Scientist: An arginine on a strand of our target, a bacterial ArsR/SmtB family metalloregulator, pairs with glutamates from separate loops of the starting nanobody.

The target sequence is: MLQHQTLDRVFQALSDPSRRAIVDRLSQGDASVSELAKPFAMSLAAVVQHIQLLEASGLIRTQKTGRVRSCHLDRDVLSQAETWLSQRRAMWEGNLDRLGEVLAQQKAERARAAACIDPTKTTPATPRRQRKPT

The starting binder is: QVQLQESGGGLVQAGDSLRLSCTTSGSTSNILEIGWFRQAPGEEREFGASILGSGRTNYADSVKGRFTISRDNAKNTVYLQMNSLKAEDTAVYYCAAEVLSEDSIDTDYQYWGQGTQVTVSS

A model of the two together, with the target as the first chain:
């Protein structure tokens, strides 16, 4: 698969609010081209152009069955874009988790060091440390 | 409204090649797909090949591997390259356009050319 060319086309196709709305609608299920055209305040020519750009990017596929042209998302293309984004997020979250582990290890090392100091031998002789009366 | 005009038909021998042209005019921005169909005498019209605005192509099994559909957007022309022609390819060839319309009625191809005759002799 041509990962860089595919990603460029996918993100370019998704840079338009109308094309994102079409993808959102198709994520809920397949739809005919006629059904996709109805909710938009734009010309039929613009709807056709959006569908052509989405299909050329590989994000959607149109198929004619009888007299109906249906549209559906292409799972492989969408998964490639999702995987790329998820990998970038996972790398960033992994860096934060490693930082958290380092900070937790430092806190645990300080706690062990503090626990090695005998409080009864280093504590000033103060009567106030007596146990509470029951 | 869309107008389509076919050209390039004729008489050829089996094994020969022929290229048909379909020129579109009018309100071409609403076209979803251009298709080539054929009709032999006494038979029903048969799908051959189609090309979508995205460039995606479809072929009937009877012509797959022998016919190639292509588009020149600068000339508003769709071509059907027909190779390894057989006598059974003899037919009137029509181009047709599927157009997105405001009626939202599911339609097949709404606009048709007048057709061009292809005759393949043995």

Colleague: That is target Arg69, meeting binder Glu33 and Glu98, numbered sequentially along each chain rather than by antibody convention. All structures and binding effects here are computed predictions, not laboratory measurements. Each trial alters the best binder so far, the template.

Scientist: What happens with glutamate 98 to tryptophan, in CDR3?

Colleague: It is expected to hurt badly. Glu98 forms salt bridges with target Lys64 and Arg69, which a bulky, neutral ring cannot supply. That explanation is tentative, because the variant cannot be placed reliably.

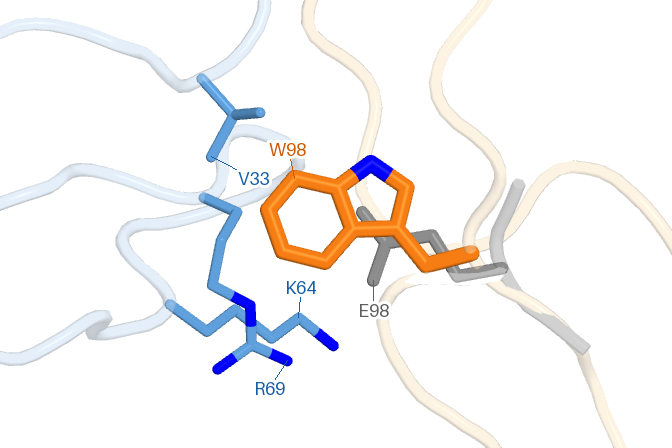
Glutamate 98 to tryptophan, with the old side chain gray, the new one orange, and target Val33, Lys64 and Arg69 blue. Dashes in these pictures mark polar contacts in a single prediction; some don't hold up in repeat predictions, and the text doesn't count them.

Scientist: And isoleucine 105 to glutamate, in the same loop?

Colleague: This replacement is expected to help, and it enters the template. Ile105 has no consistent partner, whereas Glu105 hydrogen-bonds to target Ser32 and forms a salt bridge with target Lys38, apparently outweighing repulsion from target Glu35. Binder Asp106 also trades contact with target Val68 for a salt bridge to Arg67.

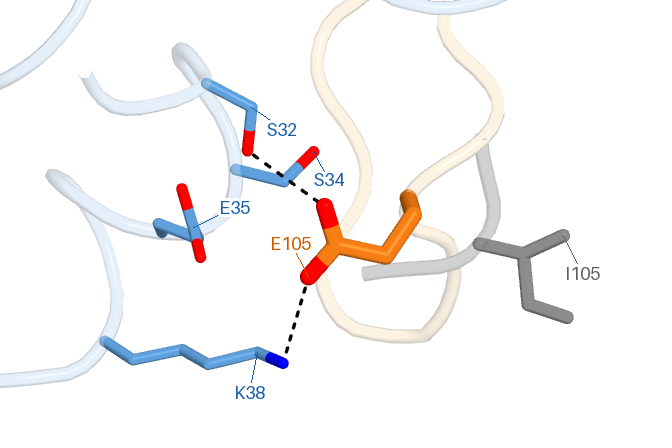
Isoleucine 105 to glutamate, with target Ser32, Ser34, Glu35 and Lys38.

Scientist: What about glutamate 105 to leucine?

Colleague: Leucine is expected to hurt, so Glu105 stays. Its backbone bonds to target Ser34, but the links to target Ser32 and Lys38 disappear. This polar patch seems to prefer an acid to a hydrocarbon.

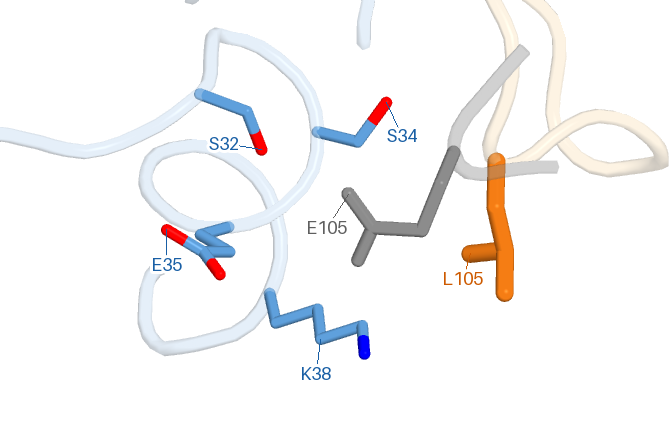
Glutamate 105 to leucine, with target Ser32, Ser34, Glu35 and Lys38.

Scientist: In CDR2, how does serine 54 to leucine fare?

Colleague: It is expected to hurt severely. Ser54 nestles against target Gln52, Glu55 and Ala56, hydrogen-bonding to Glu55, while leucine holds no lasting contact. It may be too large to sit so near that helix.

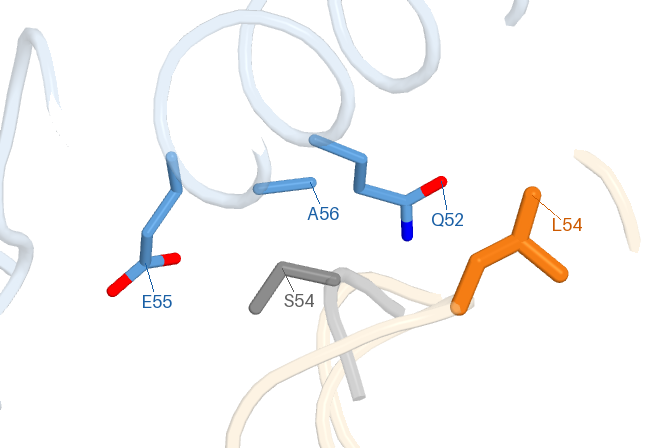
Serine 54 to leucine, with target Gln52, Glu55 and Ala56.

Scientist: Suppose we combine glutamate 105 to aspartate with aspartate 106 to glutamate?

Colleague: The predicted effect is neutral, and the template stands. The acids keep their respective salt bridges to target Lys38 and Arg67, though some hydrogen bonds change. Charge seems to matter more than length here.

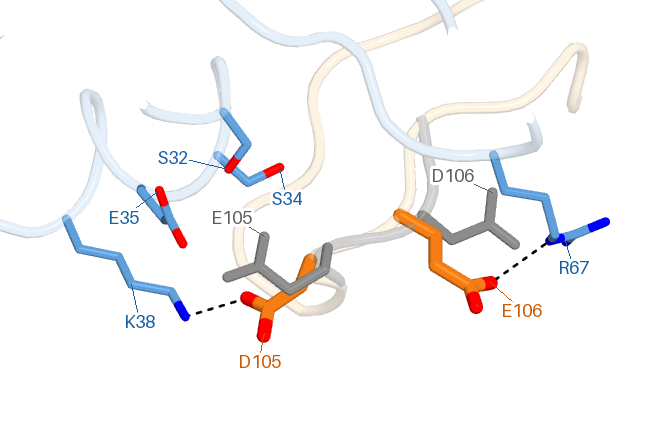
Glutamate 105 to aspartate and aspartate 106 to glutamate, with target Ser32, Ser34, Lys38 and Arg67.

Scientist: And asparagine 30 to glutamate, in CDR1?

Colleague: Little change is expected, so Asn30 remains. Its hydrogen bond to the backbone of target Ala45 gives way to packing against target Leu44 and Ala45, plausibly an even trade.

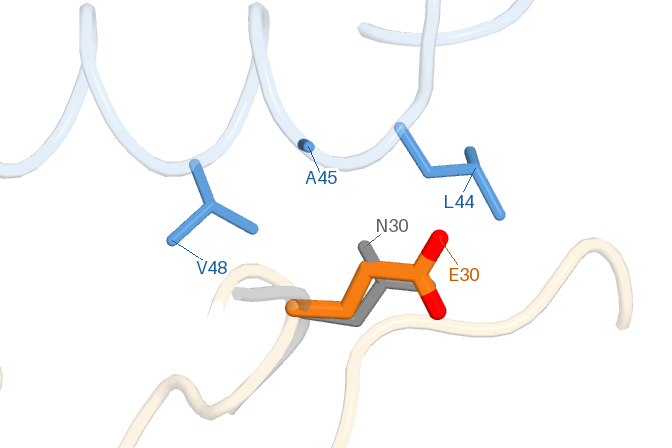
Asparagine 30 to glutamate, with target Leu44, Ala45 and Val48.

Scientist: What of glutamate 98 to histidine with aspartate 106 to serine?

Colleague: Together they are expected to hurt greatly. His98 loses the salt bridges to target Lys64 and Arg69, and Ser106 only grazes target Arg67, the aspartate's partner. Stripping acids from opposite this basic patch is the likely cause, though the trial cannot divide the blame.

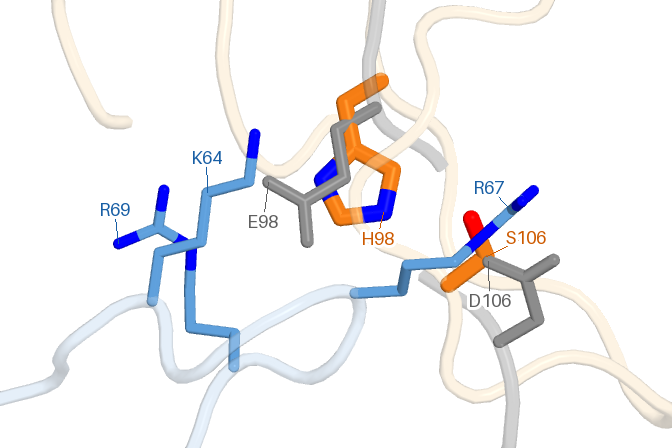
Glutamate 98 to histidine and aspartate 106 to serine, with target Lys64, Arg67 and Arg69.

Scientist: How about serine 29 to glycine in CDR1, with serine 101 to glutamate in CDR3?

Colleague: The pair is expected to help, and both join the template. Before and after, position 29 merely brushes target Ala45 and Val48, and position 101 target Leu44. Binder Leu100 and Thr107 even lose some contacts, so the interface doesn't explain the gain, and neither replacement can take sole credit.

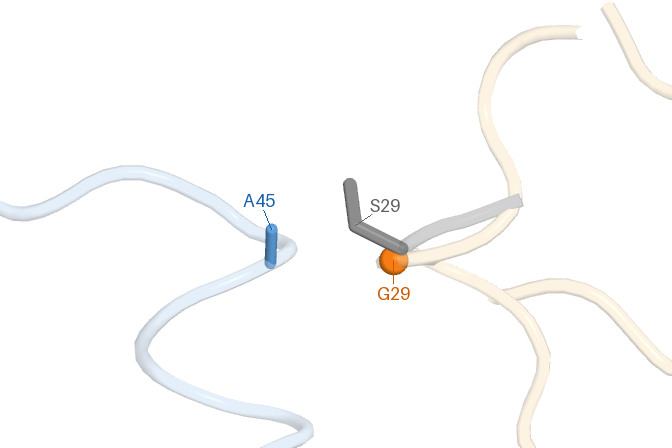
Serine 29 to glycine, with target Ala45.

Scientist: What does leucine 100 to valine do?

Colleague: That CDR3 replacement is expected to hurt. Leu100 rests against target Val33, Ser34, Leu44 and Val48, while valine reaches only Val33 and Leu44. The shorter side chain probably underfills this largely hydrophobic patch.

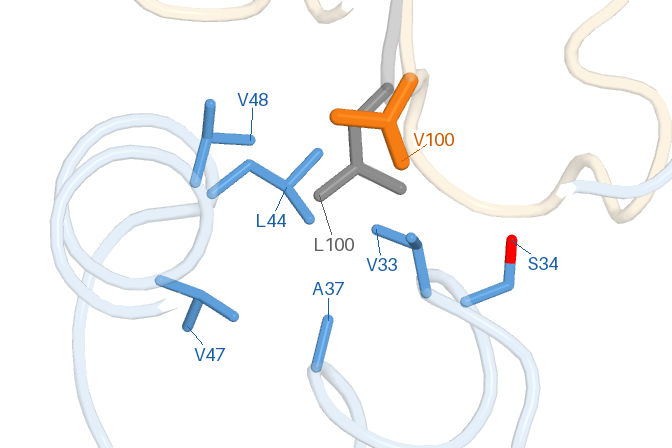
Leucine 100 to valine, with target Val33, Ser34, Leu44 and Val48.

Scientist: And leucine 100 to methionine, alongside threonine 107 to glutamate?

Colleague: They are expected to hurt substantially. Methionine covers a similar patch, exchanging target Ser34 for Ala37. Glu107 keeps threonine's bonds to the backbone of target Arg67 and Arg69 and adds contacts. However, binder Leu32 stops packing against target Val33, and binder Glu98 against target Arg69, so disturbed neighbors may be responsible.

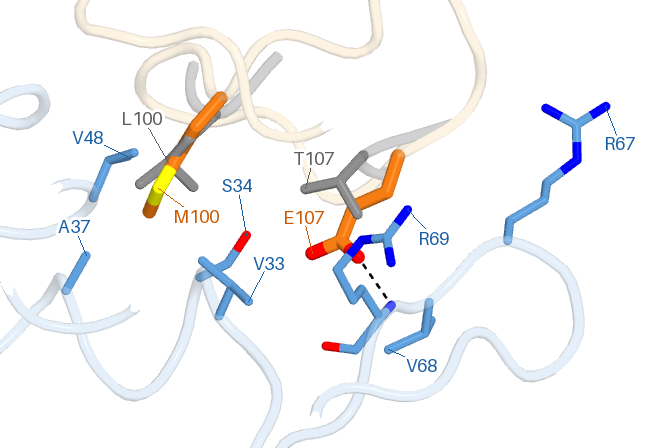
Leucine 100 to methionine and threonine 107 to glutamate, with target Val33, Ala37, Val48, Arg67 and Arg69.

Scientist: Back in CDR1, what about asparagine 30 to methionine?

Colleague: It is expected to neither help nor hurt, leaving the template unchanged. Like glutamate, methionine gives up the hydrogen bond and leans on target Leu44 and Ala45, suggesting a tolerant position.

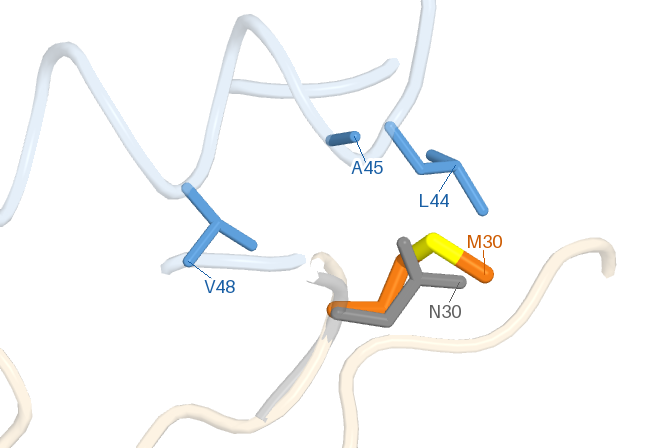
Asparagine 30 to methionine, with target Leu44, Ala45 and Val48.

Scientist: How does glutamate 101 to phenylalanine turn out?

Colleague: Phenylalanine is expected to hurt considerably. Either residue only skims target Leu44, so direct contacts offer no explanation. Perhaps a large hydrophobic ring suits this loop less than polar serine or glutamate does.

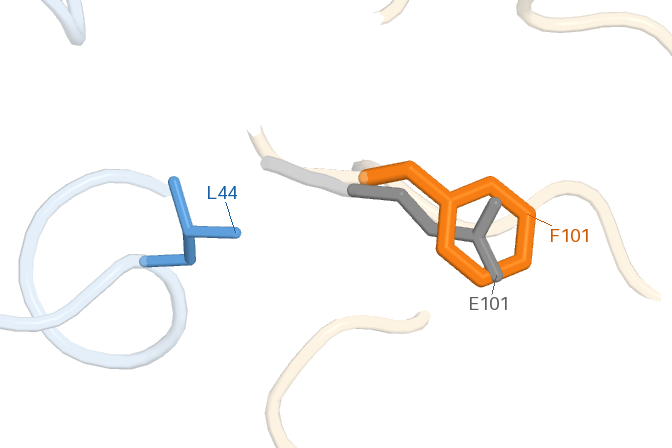
Glutamate 101 to phenylalanine, with target Leu44.

Scientist: In CDR2, what follows from serine 54 to proline with arginine 56 to glutamate?

Colleague: This combination is expected to hurt badly. Proline preserves serine's packing but lacks its hydrogen bond to target Glu55. Arg56, although near positive target Arg69, forms a salt bridge with Glu55 and bonds to the backbone of target Thr62; Glu56 finds no stable partner. Losing those polar links probably matters, but either replacement could dominate.

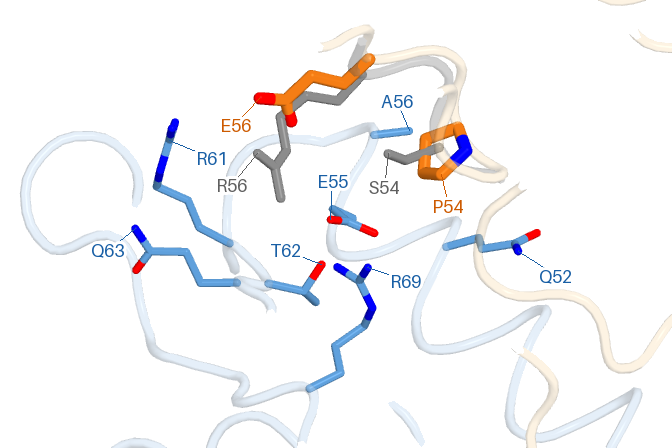
Serine 54 to proline and arginine 56 to glutamate, with target Gln52, Glu55, Ala56, Thr62 and Arg69.

Scientist: And glycine 29 to asparagine with leucine 100 to methionine?

Colleague: The pair is expected to hurt sharply. Position 29 stays marginal, and methionine meets the same target residues as leucine. Again binder Leu32 and Glu98 lose packing, and binder Thr107 loses its bond to target Arg69. The recurrence casts suspicion on methionine, without isolating it.

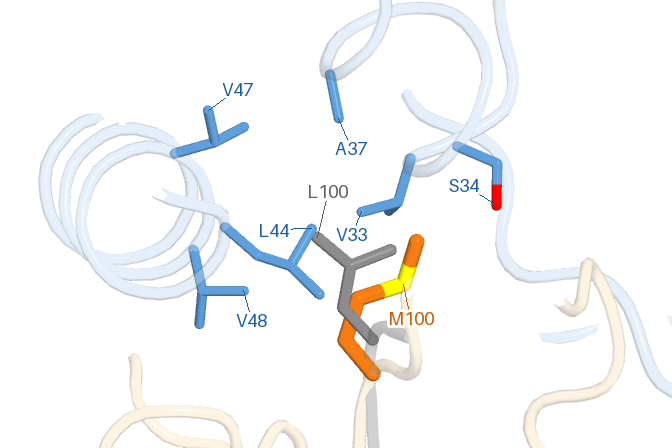
Leucine 100 to methionine, with target Val33, Ser34, Leu44 and Val48.

Scientist: What about tyrosine 109 to alanine, in CDR3?

Colleague: Removing the ring is expected to hurt. Tyr109 scarcely reaches target Lys64, and alanine has no regular contact. Yet binder Ser104, Glu105 and Asp106 lose their bonds to target Ser34, Lys38 and Arg67, respectively, so tyrosine may brace the loop.

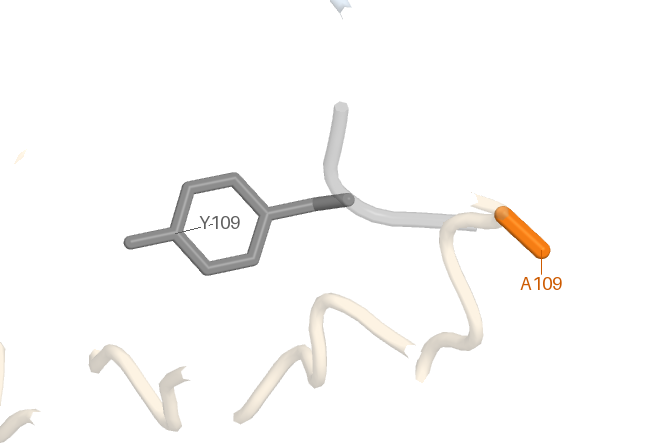
Tyrosine 109 to alanine, with the old binder laid onto the new pose.

Scientist: And serine 104 to alanine?

Colleague: No appreciable change is expected, so Ser104 stays. Its backbone hydrogen bond to target Ser34 fades to a faint touch, perhaps offset by binder Glu98 and Thr107 gaining bonds to target Lys64.

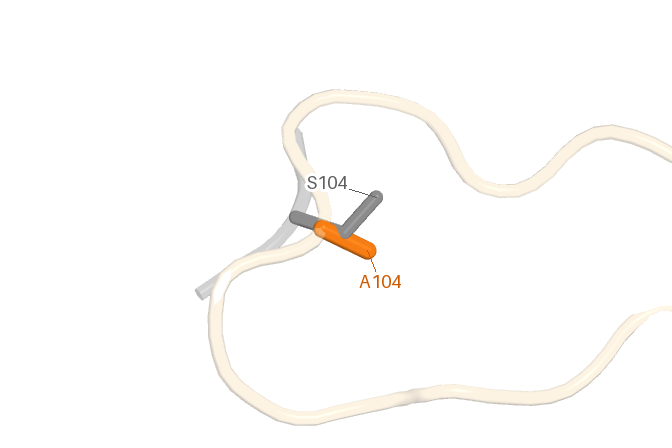
Serine 104 to alanine, in close-up.

Scientist: Which design comes out best overall?

Colleague: The one carrying serine 29 to glycine, serine 101 to glutamate and isoleucine 105 to glutamate. Together they are expected to help greatly relative to the start, with moderate confidence in the predicted interface.

Its sequence is: QVQLQESGGGLVQAGDSLRLSCTTSGSTGNILEIGWFRQAPGEEREFGASILGSGRTNYADSVKGRFTISRDNAKNTVYLQMNSLKAEDTAVYYCAAEVLEEDSEDTDYQYWGQGTQVTVSS

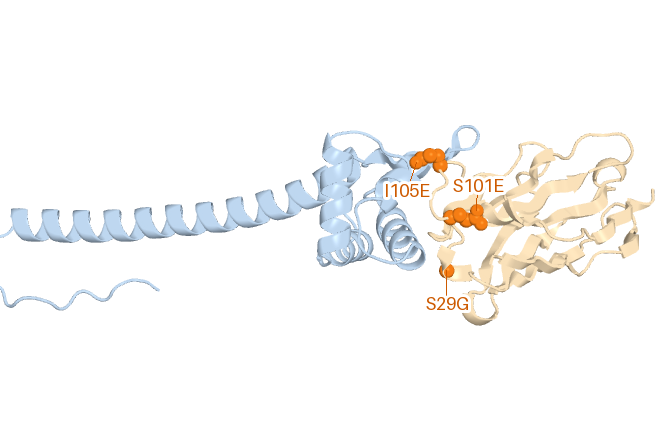
The final complex, with the target pale blue, the binder pale orange, and side chains that differ from the start as orange spheres.

Scientist: So what does this target want from a binder?

Colleague: The predictions favor an acidic CDR3: Glu98 facing target Lys64 and Arg69, and acids at 105 and 106 facing target Lys38 and Arg67. They favor leucine at binder position 100 for the hydrophobic patch, and small, polar Ser54 with positive Arg56 beside target Glu55. Binder positions 30 and 104 tolerate the replacements tried.

They disfavor removing those acids, shortening Leu100, either combination containing Met100, and leucine at 54. Even with little direct contact, binder Tyr109 looks worth keeping and phenylalanine at 101 worth avoiding.